Notes on mutations in a minibinder against TsaE

The target is the bacterial tRNA threonylcarbamoyladenosine biosynthesis protein TsaE, and the starting design is a 90-residue minibinder.

Target sequence: MPPMTSANGELDIVSHGSAQTHRIGMRLGSMFTGGEIVLLDGDLGAGKTVLARGIAEGLGVTDPVTSPTFTIIHEYEGRLPLAHIDLYRLSGNGDISPTGIDDYLRGDGVTVVEWPGRAPDYFPEDHLLIAMRHLSESKRGLQFVPRGQKWRDCVGRLAREAFGG

Starting design: MYYIVYRRGRIVQVFKGDEQIIEIAEEIMREIEENAEESEETRELKRLLRQAMELVSRGLTKNPEGLRKLEELDYKISPLRAKIRAKLAQ

This is the structural model for those sequences.
């Protein structure tokens, strides 16, 4: 059976509701082994935090995972450490060099970043970008853009598991 | 303006500036006063928000212990806000 991924390893899925977005996140998080960087790009309401919660549950995190209010980074513990980073309110010019996020990006845990476009070119090459789009009231487009062989393998596995749906 | 917290000898957290913290807290307070019925959750959220604003007004965000307290508040405020918002959507 041909894989559903493109020649570049990309995968494009339509989620038909927040429950499906969450389950996709859970499948993804269940595959992680440490050192993963996931970049969640999309407008407000595109489902980024729903997907982040799914990833966290796939890691076995039991705490409620939500976007930070006064901080930029929330840490959680599952079978791997999880850092949830939200750059939404990072001001223009994009200088985040004095933050602590480099330690997470180089670490052995899982790092999930919302609004990565606030800091373009900041992230290591080996990452998964998930571009999320609002398609309709219940439907969201999720485009998985793997960077690096580990991520191409990961997205390929996700495509096989989602194919039968 | 952003503040940085050291834990375990490393930079591990970034906070929004004092003025932004106050603005966000007031925005959230207004949101729940205008849209939500009084409940245990709304009372607790308002209490936590007032504590965050007090840290700022007392200048306590200028030291590591004050910032640590603000981070503790953030971990409590964020999910409680999300829970209240979910009820409003029902």

The binder's second strand lies alongside target residues 70 to 73, with binder V14 and K16 making backbone hydrogen bonds to them. Side chains from all three binder helices gather around target F70, while binder D74 and S78 hydrogen-bond to the loop that carries it. Nothing here is measured: the structures are predictions, and every binding outcome is inferred from them.

The first candidate carries K16T in strand 2, and predicted binding is essentially unchanged. Threonine keeps the backbone pairing with target F70. It gives up lysine's hydrogen bond to the target T69 backbone and its contact with target R89, but also removes a positive charge beside that arginine. These effects may cancel. K16 stays.

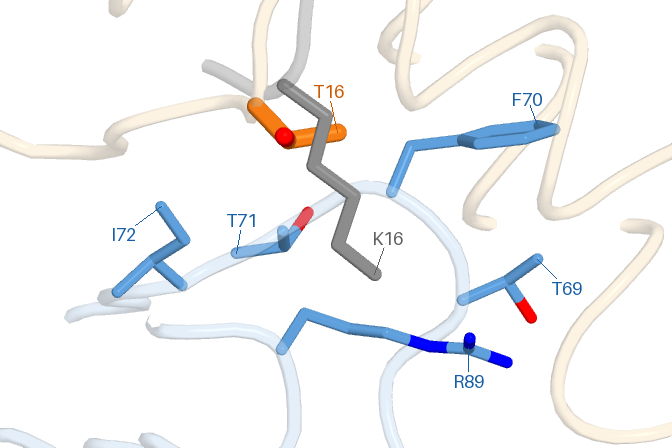
K16T near target T69, F70 and R89, with the old side chain in gray, the new one in orange and target residues in blue. Dashes in these pictures mark polar contacts in a single prediction; the text follows the consensus of the predictions, so the two can differ.

F15V in strand 2 comes together with S78T and P79L in helix 3. Computed binding goes down. V15 no longer reaches target T71, L79 loses proline's contact with target P64, and T78 keeps serine's hydrogen bonds to target T69 but not to S67. The binder also shifts. No single mutation can be blamed, and all are dropped.

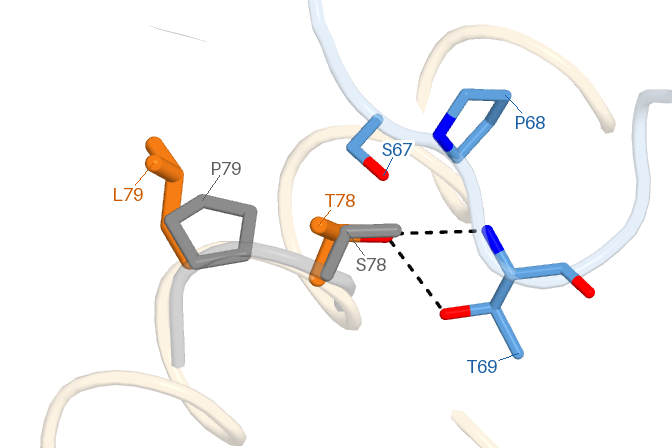
S78T and P79L near target S67, P68 and T69, with the old binder overlaid on the new pose.

The combination of R8N in strand 1, K16Q in strand 2 and D74S in helix 3 is predicted to impair binding. Position 8 has no stable contact before or after, and Q16 trades target T69 and R89 for I72. Binder D74 hydrogen-bonds to target T69, F70, T71 and H74, whereas serine only rests against P68 and T69. That loss is a plausible cause, though this candidate does not isolate it. The set is discarded.

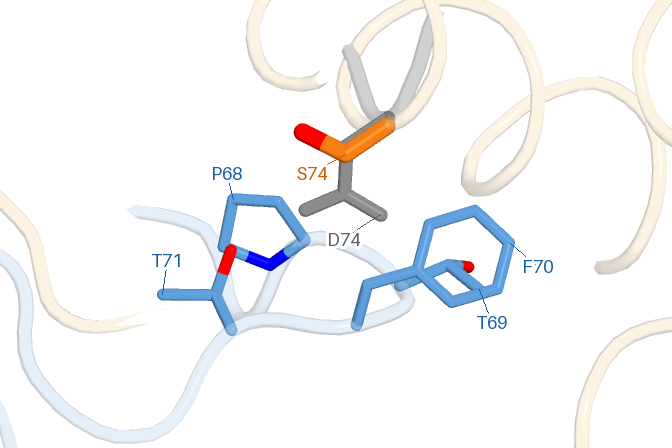
D74S beside target P68, T69, F70 and T71, with the old binder overlaid on the new pose.

With I77F in helix 3, predicted binding is much weaker. Both side chains touch target T69 and F70, but the binder moves, and its Q13 loses contact with target T71 and I73. The ring is probably too bulky for the space beside the loop, so isoleucine stays.

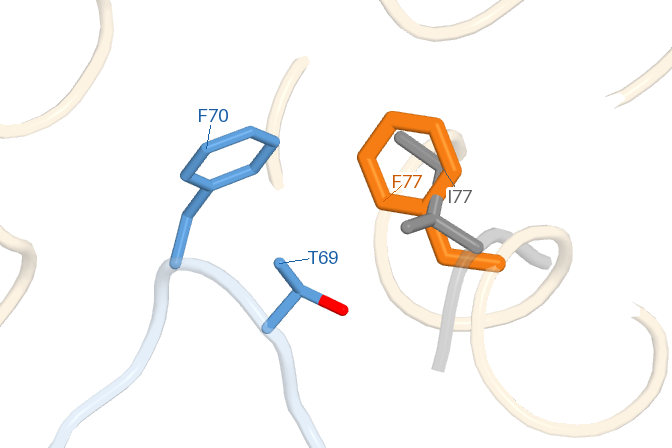
I77F beside target T69 and F70, with the old binder overlaid on the new pose.

I21Q, in helix 1, is computed to be strongly unfavorable. Isoleucine forms part of the nonpolar pocket around target F70, where a polar amide would be expected to fit poorly. The candidate cannot be placed reliably on the target, so its contacts are unknown. It is set aside.

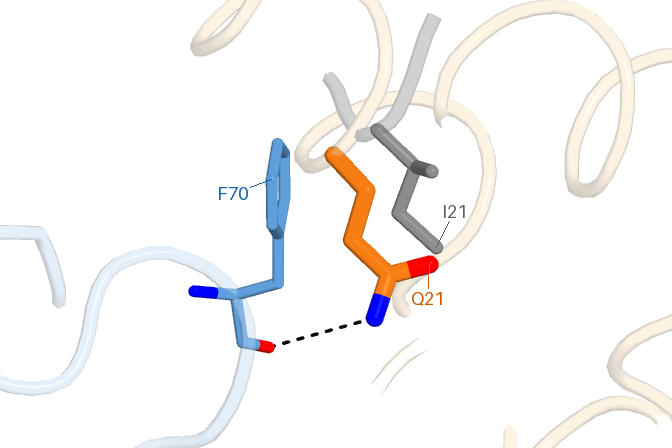
I21Q shown with target F70.

Next comes D74S alone, and computed binding falls sharply. Of aspartate's hydrogen bonds, serine retains only the one to the target T69 backbone. A carboxylate can accept bonds from several loop groups at once, which a short hydroxyl apparently cannot match. The starting design remains the best design so far.

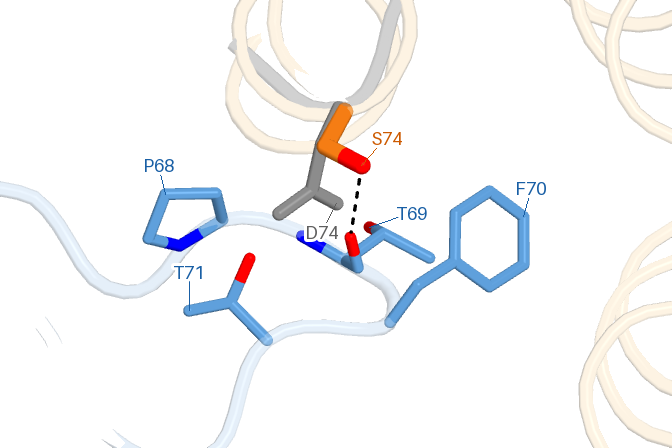
D74S with target P68, T69, F70 and T71, the old binder superimposed on the new pose.

I11V in strand 2 is predicted to improve binding. Valine keeps the contact with target G100, and its backbone gains a hydrogen bond to target D103. The smaller side chain may let the strand settle differently against this region. The mutation is carried forward.

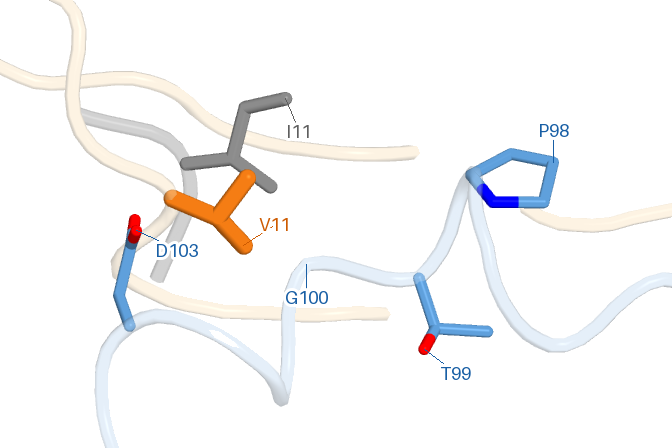
I11V near target P98, T99, G100 and D103.

A candidate combining I24L and A25V in helix 1 with S78N in helix 3 has far weaker predicted binding. L24 leaves target F70 for T69, V25 still touches F70, and N78 keeps the loop hydrogen bonds while adding contact with target P68. The binder changes position. Reshaping the pocket may be responsible, but the mutations are not separated, and none is kept.

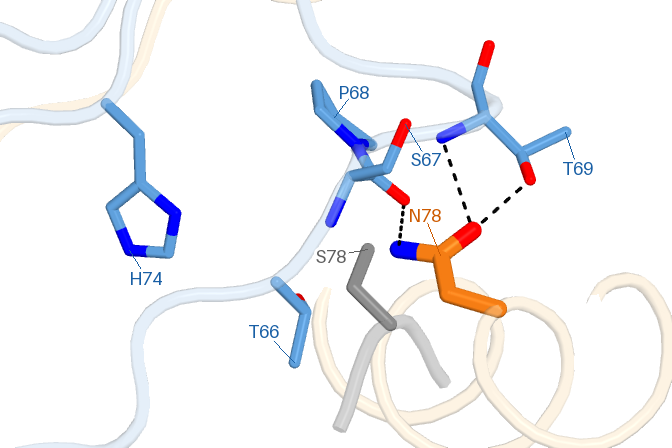
S78N among target T66, S67, P68, T69 and H74.

With V11R in strand 2, computed binding goes up. Arginine exchanges valine's contacts with target G100 and D103 for a salt bridge to target E75, and binder R7 gains one to target D103. Positive charge seems to suit this acidic surface. This becomes the best design so far.

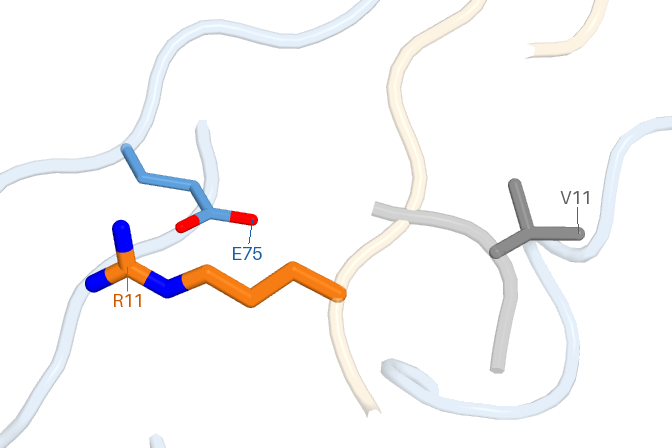
V11R and target E75, with the old binder overlaid on the new pose.

R11E reverses that charge and is computed to be unfavorable. Glutamate only grazes target P98 and G100, and this position's salt bridge to target E75 disappears. Binder R7 switches from target D103 to E75. The result fits a preference for positive charge here, and R11 stays.

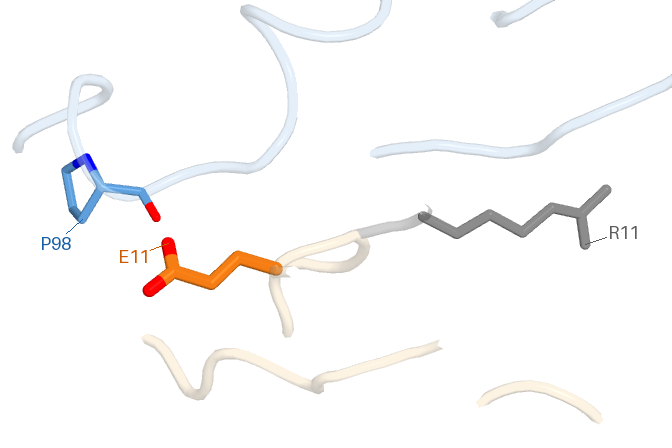
R11E near target P98, with the old binder overlaid on the new pose.

V12R and K16Y in strand 2 arrive with A82E in helix 3, and predicted binding is stronger. Where valine contacted only target Y104, R12 hydrogen-bonds to it, pairs with the backbone of target E75 and forms salt bridges to E75 and D103. Y16 keeps the backbone bond to target F70 and lies against F70, I72, R89 and L90, without lysine's like charge next to R89. E82 replaces alanine's contact with target T66 with a salt bridge to target R53. Each change is chemically sensible, but their separate contributions are unknown. All three are carried forward.

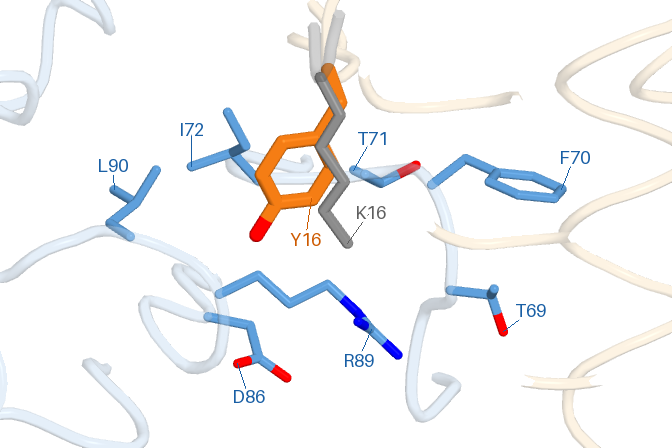
K16Y among target residues including F70, I72, R89 and L90.

D74N in helix 3 is predicted to impair binding. Asparagine is about the size of aspartate, yet it holds only target F70 and loses the hydrogen bonds to T69 and T71. Together with the serine result, this suggests that the loop favors the carboxylate itself. D74 is retained.

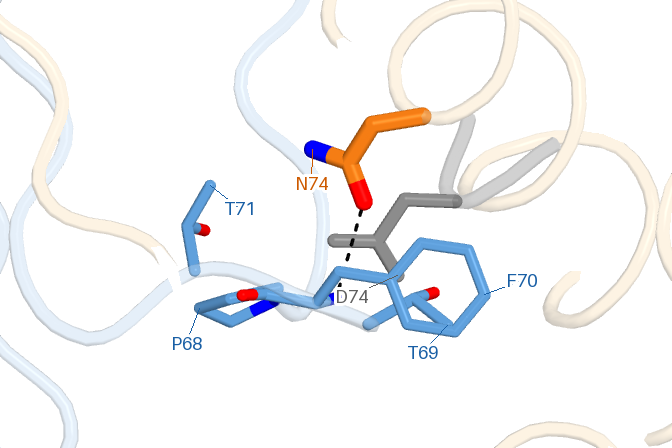
D74N beside target P68, T69, F70 and T71.

R81K, also in helix 3, leaves computed binding about level. Either residue hydrogen-bonds to target T69. Lysine avoids arginine's close approach to the positive charge of target R89, but with no evident net benefit, so R81 stays.

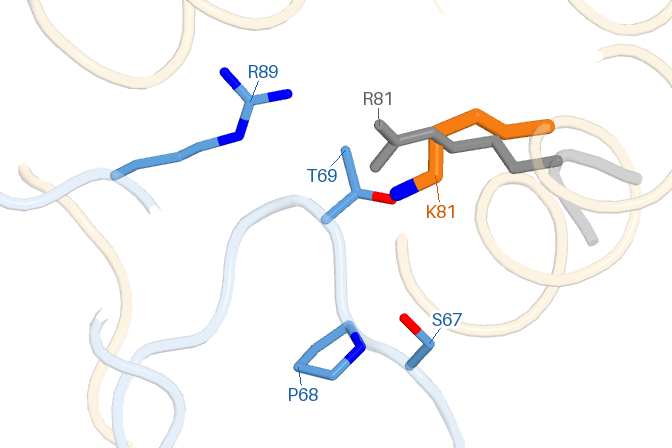
R81K near target S67, P68, T69 and R89.

On the same helix, S78Q is computed to be neutral. Serine's hydrogen bond to the target S67 backbone gives way to glutamine resting against T66 and S67, perhaps an even exchange. The mutation is not adopted.

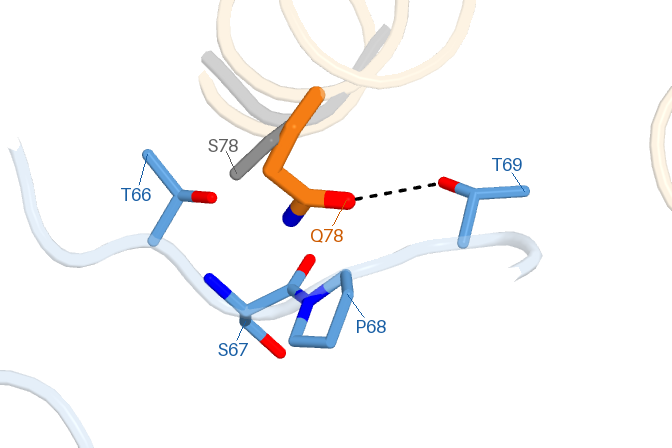
S78Q along target T66, S67, P68 and T69.

Y16F in strand 2 makes little difference to predicted binding. Phenylalanine preserves the backbone bond and the contacts with target F70, I72, R89 and L90, suggesting that the tyrosine hydroxyl contributes little. Y16 remains.

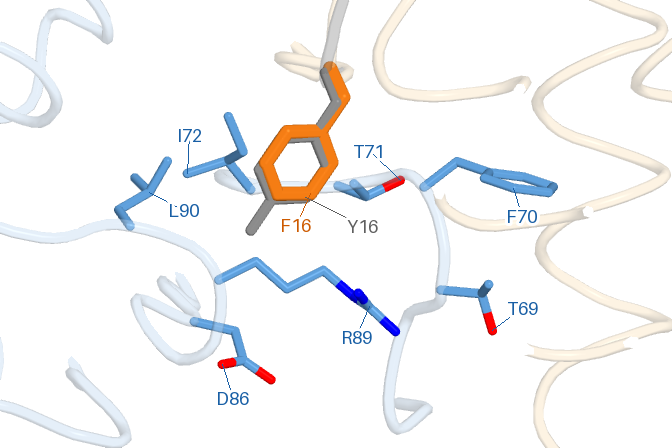
Y16F among target residues including F70, I72, R89 and L90.

With L70K in helix 3, computed binding goes down steeply. Leucine touches target F70, whereas lysine makes no lasting target contact, and binder F15 also loses its hold on F70. A charged side chain probably disrupts the nonpolar enclosure around the ring. L70 is kept.

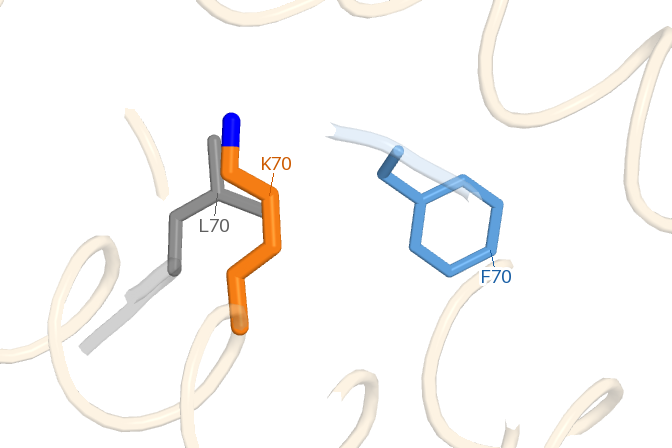
L70K shown with target F70.

The best design overall differs from the start by I11R, V12R, K16Y and A82E. Its predicted binding is much stronger, and its interface is modelled with confidence.

Final design: MYYIVYRRGRRRQVFYGDEQIIEIAEEIMREIEENAEESEETRELKRLLRQAMELVSRGLTKNPEGLRKLEELDYKISPLREKIRAKLAQ

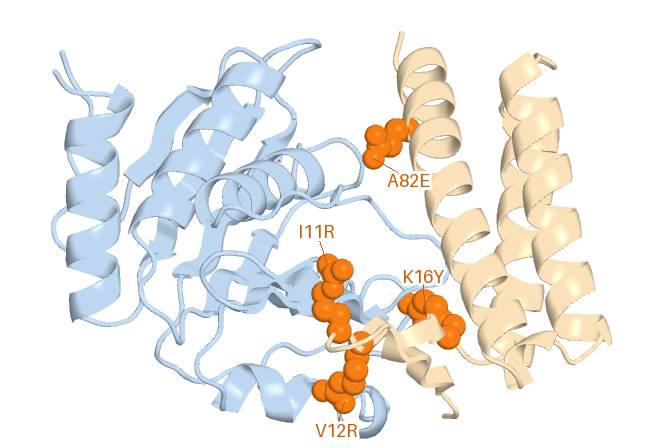
The final complex, with the target in pale blue, the binder in pale orange and side chains that differ from the start as orange spheres.

The predictions favor a binder that encloses target F70 in a nonpolar pocket, here lined by binder F15, I21, I24, A25, A52, L70 and I77. The changes to avoid there are a polar residue at 21, a charge at 70 and a bulky ring at 77. Beside the pocket, they favor aspartate at binder position 74 to hydrogen-bond with target T69 through T71, a role that neither serine nor asparagine fills.

Along strand 2, the predictions favor backbone pairing with the target and positive charge toward its acidic residues. In the final model, binder R11 forms a salt bridge with target D63, and binder R12 with target E75 and D103; glutamate at 11 is disfavored. An aromatic ring at binder position 16 and a glutamate at 82 facing target R53 also belong to the favored design, though they and R12 are supported only as a group. There is room for variation in the binder at 16 (tyrosine or phenylalanine), 78 (serine or glutamine) and 81 (arginine or lysine).